# Designing a minibinder for an Acinetobacter RidA family protein

The target is a RidA family protein from Acinetobacter.

Target sequence: MNKAVWHSNSQPEPPHPFAHFLANEEWILISGIGGHDAQGHISVSVTEQAISAFEKIKMMLESQGSALNQIVWFRPYITDQKDVLAVDAVIRQYLNGVRTASAALTIVGLVDSRMKVEFEVWAYKGAVIQNDNSNVFID

The binder is a helical protein of 70 residues.

Starting design: SMLRQLLLGVLEARDLGYSEEQVKDAFRELVEAMGPDVSDEELEEYAEKFWQAYQRGDREAVEQIAEALQ

The site comprises the target's loop residue Ser45, a helical stretch from Val46 to Ile51, and a second helical stretch from Gln81 to Gln93. All structures and binding outcomes here are computed predictions, not laboratory measurements.

Each trial makes replacements in the parent, the best design so far, and is judged against it.

## Trial 1

Problem: What happens on changing glutamine 22 to lysine in the binder's second helix?

Solution: The replacement is predicted to be deleterious and is dropped. Gln22 only grazes the target's Leu85. Lysine also brushes the target's Gln81, but its positive charge finds no partner. These faint contacts do not explain the loss.

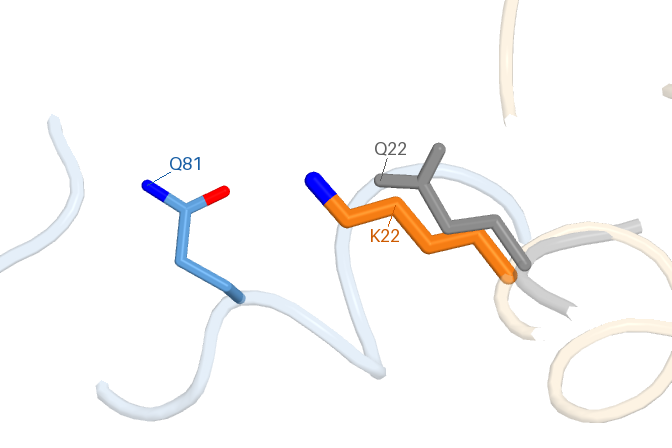
Glutamine 22 to lysine beside target Gln81, with the old side chain gray, the new one orange and target residues blue. Here and below, any dashes link polar atoms that lie close in one sampled model; only those that persist from model to model count as bonds in the text.

## Trial 2

Problem: How does alanine 33 to valine, in the binder's second helix, fare?

Solution: It gives a large predicted loss, so alanine stays. Ala33 rests against the target's Thr47. Valine reaches the target's Glu48 as well, but binder Glu29 loses contact with target Val46. The branched side chain may be too bulky here, disturbing the fit nearby.

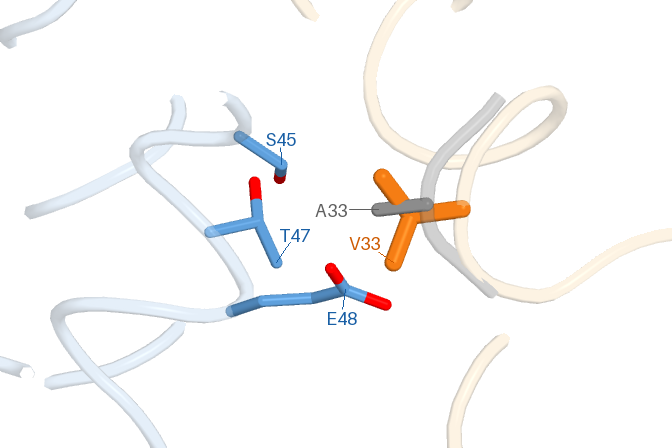
Alanine 33 to valine, with target Ser45, Thr47 and Glu48.

## Trial 3

Problem: What follows from valine 10 to alanine in the binder's first helix?

Solution: The variant is predicted to bind more tightly and becomes the parent. Both side chains lie against the target's Leu85. With alanine, binder Tyr18 gains a hydrogen bond to target Asp88 and binder Ala26 meets target Ala86, although binder Glu12 loses its salt bridge to target Arg92. The smaller residue probably lets the binder settle more snugly.

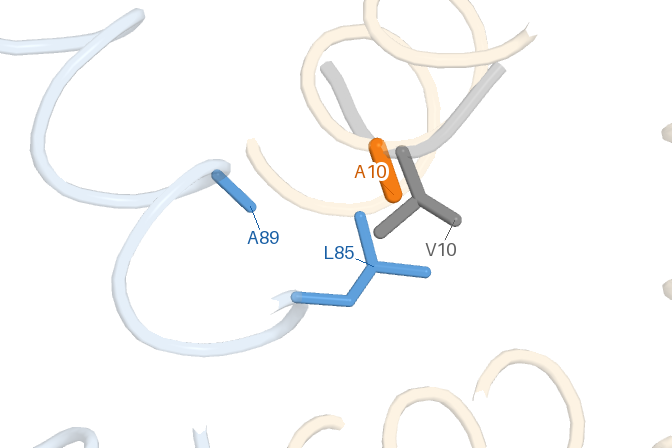
Valine 10 to alanine, with target Leu85 and Ala89.

## Trial 4

Problem: What is the joint effect of leucine 30 to asparagine, in the binder's second helix, and tyrosine 54 to isoleucine, in its third?

Solution: The pair is far inferior by the score, and neither is kept. In the parent, Leu30 contacts the target's Thr47 and Ala86, while Tyr54 skims its Leu85. The variant cannot be placed reliably on the target. Polar asparagine may spoil a hydrophobic contact, or losing tyrosine may unsettle the fold, but the effects cannot be separated.

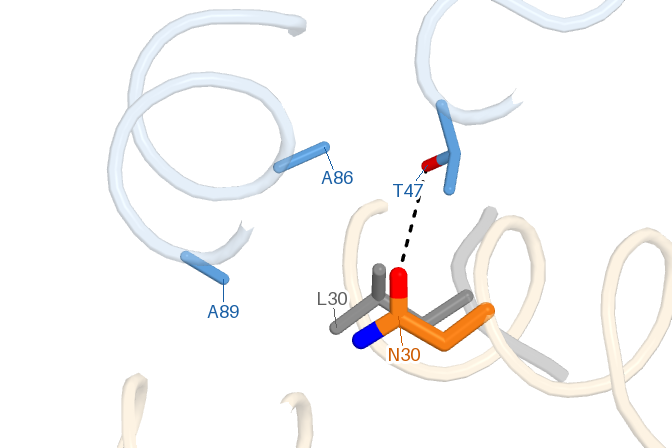
Leucine 30 to asparagine, with target Thr47, Ala86 and Ala89.

## Trial 5

Problem: How does the design respond to glutamate 29 to tyrosine in the binder's second helix?

Solution: The replacement is predicted to be strongly deleterious and is discarded. Glu29 hydrogen-bonds to the target's Ser45 and Thr47, including the Thr47 backbone, and lies against its Val46, Thr47 and Ala86. With tyrosine, no dependable binding arrangement emerges. A bulky ring presumably cannot reproduce the bonds of a carboxylate at the start of this target helix.

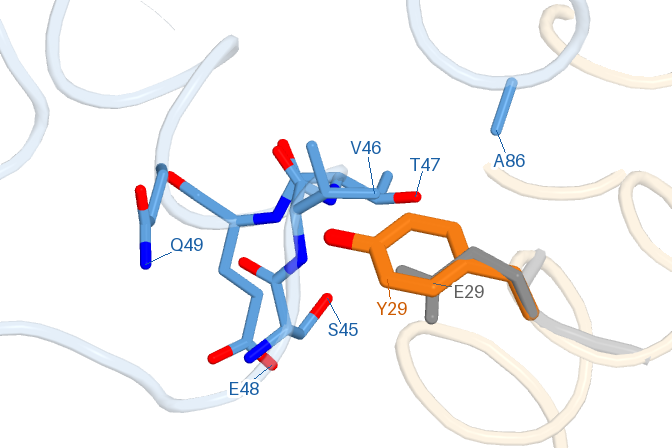
Glutamate 29 to tyrosine, laid onto the parent's pose, with target Ser45, Val46, Thr47 and Ala86.

## Trial 6

Problem: What does glutamate 29 to threonine do in the same helix?

Solution: This variant is predicted to bind much more weakly, so the parent stands. Threonine retains only the contact with the target's Ala86. Although it can form hydrogen bonds, it is uncharged and probably too short to reach the target's Ser45 and Thr47.

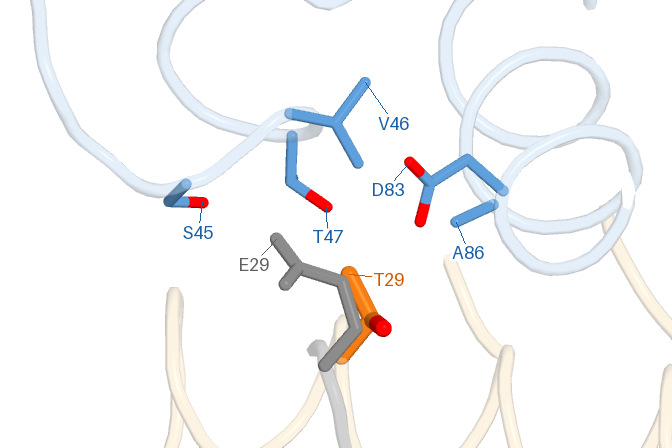
Glutamate 29 to threonine, with target Ser45, Val46, Thr47 and Ala86.

## Trial 7

Problem: What comes of glutamine 5 to aspartate in the binder's first helix?

Solution: The replacement is predicted to be neutral and is not adopted. Gln5 touches the target's Gln93 and hydrogen-bonds to it. The shorter aspartate keeps the contact without the bond, suggesting that this bond contributes little.

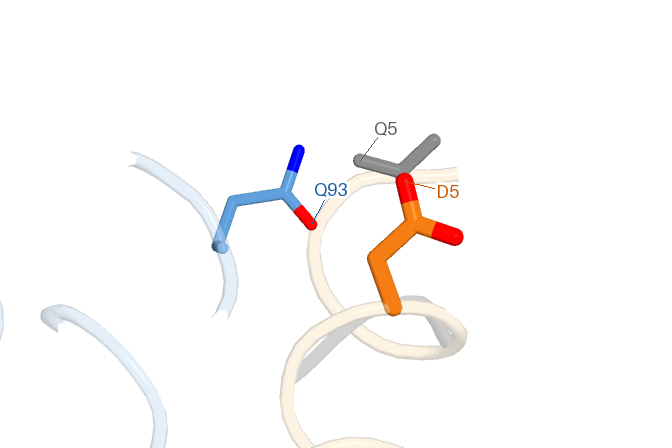
Glutamine 5 to aspartate, with target Gln93.

## Trial 8

Problem: What is the effect of alanine 26 to glycine in the binder's second helix?

Solution: The result is a predicted gain, and this variant becomes the parent. Ala26 sits against the target's Leu85 and Ala86, whereas glycine only grazes these and its Lys82. However, binder Gln22 now hydrogen-bonds to target Gln81 and contacts target Val84, and binder Asp25 meets target Lys82. Removing the methyl group seems to let the helices approach, outweighing glycine's usual cost to helix stability.

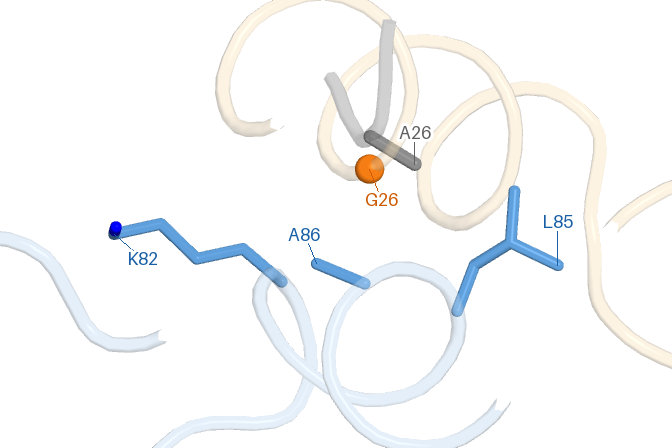
Alanine 26 to glycine, with target Lys82, Leu85 and Ala86.

## Trial 9

Problem: How do glycine 9 to alanine and leucine 16 to lysine, both in the binder's first helix, fare together?

Solution: The pair is predicted to be beneficial, and both pass into the new parent. Gly9 has only a faint contact with the target's Arg92, whereas alanine nestles against its Ala89. Leu16 skims the target's Asp88 and Arg92, whereas lysine forms a salt bridge with Asp88, despite the nearby positive charge of Arg92. Binder Glu12 also trades its packing against Arg92 for a backbone hydrogen bond. Either replacement could account for the gain.

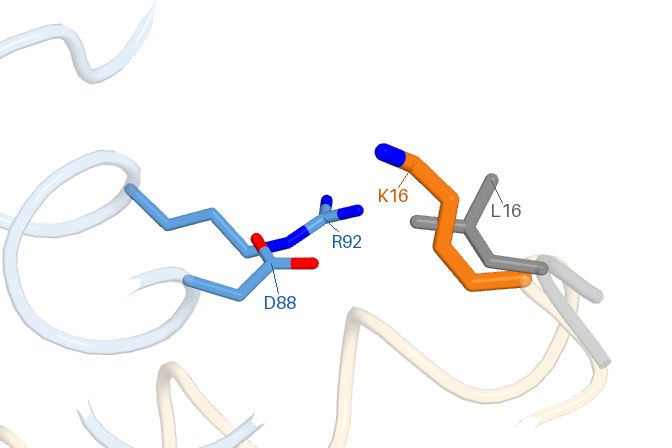
Leucine 16 to lysine, with target Asp88 and Arg92.

## Trial 10

Problem: What results from glutamate 29 to phenylalanine in the binder's second helix?

Solution: A large predicted loss rules it out. The parent's Glu29 keeps its bonds to the target's Ser45 and Thr47, though it now lies near the target's similarly charged Asp83. Phenylalanine leaves the binder's placement uncertain. Its ring removes that charge pairing but cannot supply the hydrogen bonds, which appear to matter more.

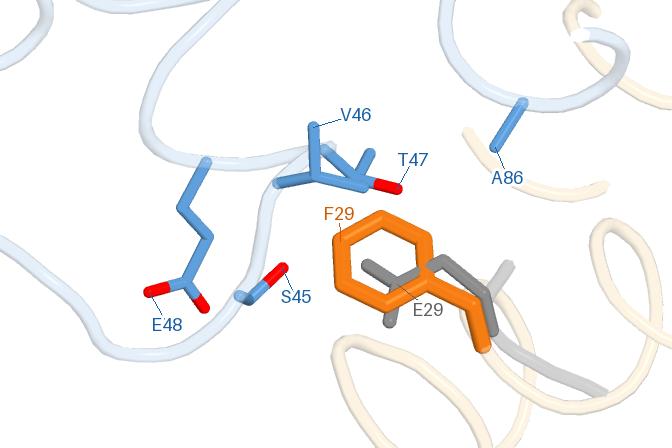
Glutamate 29 to phenylalanine, laid onto the parent's pose, with target Ser45, Val46, Thr47 and Ala86.

## Trial 11

Problem: How does aspartate 15 to glycine, in the binder's first helix, compare with the parent?

Solution: The two are about level by the score, and aspartate is retained. Asp15 just brushes the target's Arg92, and glycine makes no persistent contact. Despite its complementary charge, the aspartate seems to add little.

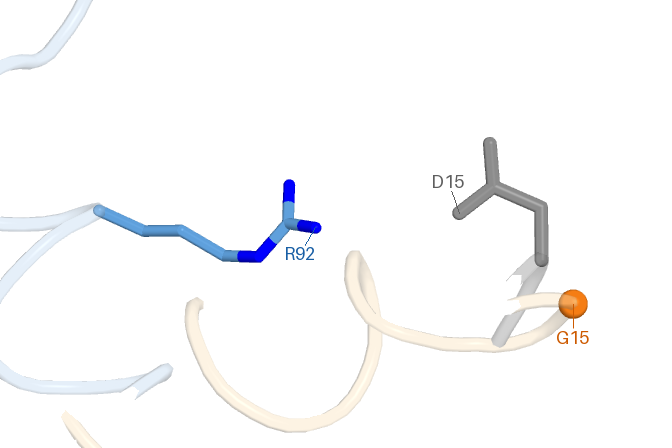
Aspartate 15 to glycine, with target Arg92.

## Trial 12

Problem: What happens with tyrosine 18 to tryptophan, in the loop between the binder's first and second helices?

Solution: The variant is predicted to bind more weakly and is set aside. Both rings cover the target's Val84, Leu85 and Asp88, but only tyrosine hydrogen-bonds to Asp88. Binder Glu12 also loses its backbone bond to target Arg92. Tyrosine's hydroxyl is apparently worth more than a larger ring.

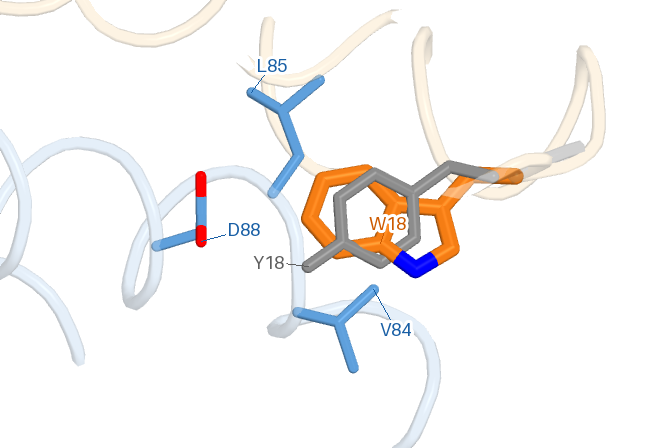
Tyrosine 18 to tryptophan, with target Val84, Leu85 and Asp88.

## Trial 13

Problem: What does alanine 13 to isoleucine do in the binder's first helix?

Solution: It is inferior by the score, so alanine remains. Ala13 rests against the target's Arg92, and isoleucine extends to its Leu85 and Asp88 too. The added contacts alone do not explain the loss, though a branched hydrophobic group may crowd these charged residues.

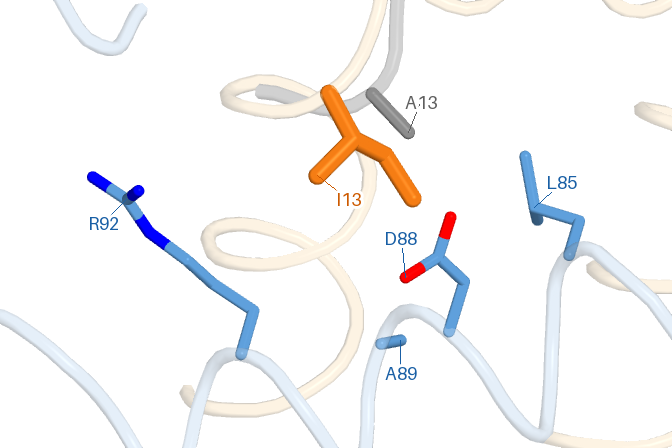
Alanine 13 to isoleucine, with target Leu85, Asp88 and Arg92.

## Trial 14

Problem: What follows from glycine 26 to serine in the binder's second helix?

Solution: The replacement is predicted to be deleterious, and glycine stays. Where glycine makes only light contact, serine presses against the target's Leu85 and Ala86 and hydrogen-bonds to the backbone of its Lys82, Leu85 and Ala86. Since glycine outperforms alanine too, room for close approach probably matters more than these bonds.

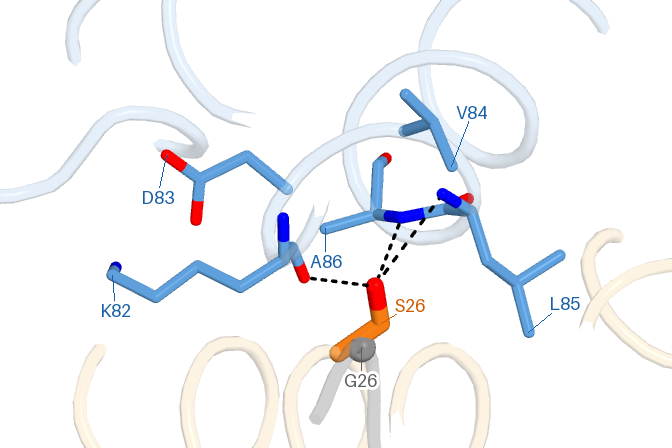
Glycine 26 to serine, with target Lys82, Leu85 and Ala86.

## Trial 15

Problem: How does glutamate 29 to threonine fare in the binder's second helix, now that the parent carries Ala9, Lys16 and Gly26?

Solution: It is a predicted loss, less severe than in trial 6, and is not kept. Threonine again contacts only the target's Ala86, giving up the bonds to its Ser45 and Thr47. Binder Leu30 also loses contact with Thr47. The improved interface elsewhere may cushion the loss.

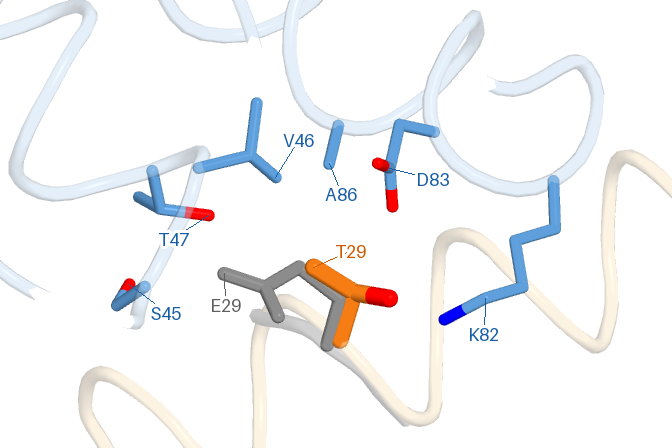
Glutamate 29 to threonine, with target Ser45, Thr47, Asp83 and Ala86.

## Trial 16

Problem: What is the effect of aspartate 25 to glutamate in the binder's second helix?

Solution: It is predicted to be neutral, leaving the parent unchanged. Both acidic side chains lie against the target's Lys82 without forming a salt bridge, so the extra length seems to offer nothing.

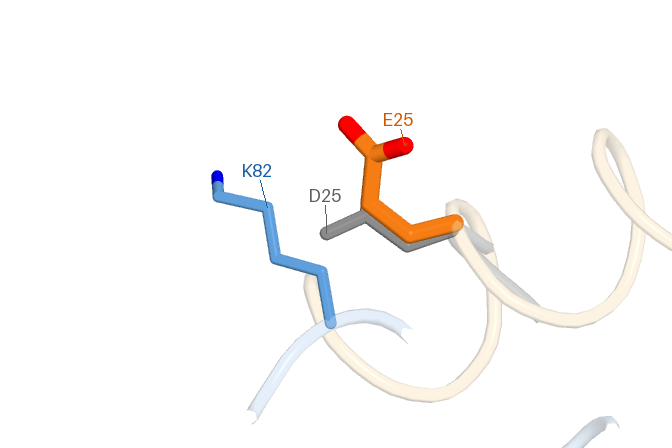
Aspartate 25 to glutamate, with target Lys82.

## The final design

The best design comes from trial 9 and combines valine 10 to alanine, alanine 26 to glycine, glycine 9 to alanine and leucine 16 to lysine. It is far superior to the start by the score, and its interface is predicted with confidence.

Final design: SMLRQLLLAALEARDKGYSEEQVKDGFRELVEAMGPDVSDEELEEYAEKFWQAYQRGDREAVEQIAEALQ

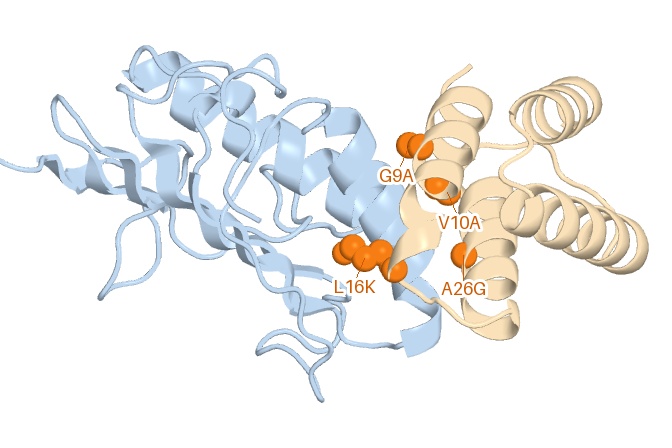
The final complex, with the target pale blue, the binder pale orange and side chains that differ from the start as orange spheres.

## What this target wants from a binder

The predictions favor glutamate at binder position 29, bonded to the target's Ser45 and Thr47, and tyrosine at 18, covering the target's Val84 and Leu85 while bonding to its Asp88. They also favor small residues where the helices meet: alanine at binder positions 10, 13 and 33, and glycine at 26. Binder Ala9 and Lys16, facing target Ala89 and Asp88, are supported as a pair.

Binder Leu6, Val23, Leu30 and Met34 supply hydrophobic contacts in the model, though none is tested alone. Glutamine is preferred to lysine at binder position 22, while positions 5, 15 and 25 tolerate the replacements tried.

The predictions argue against aromatic rings or threonine at binder position 29, tryptophan at 18, and added bulk at 10, 13, 26 or 33, even when it brings extra contacts.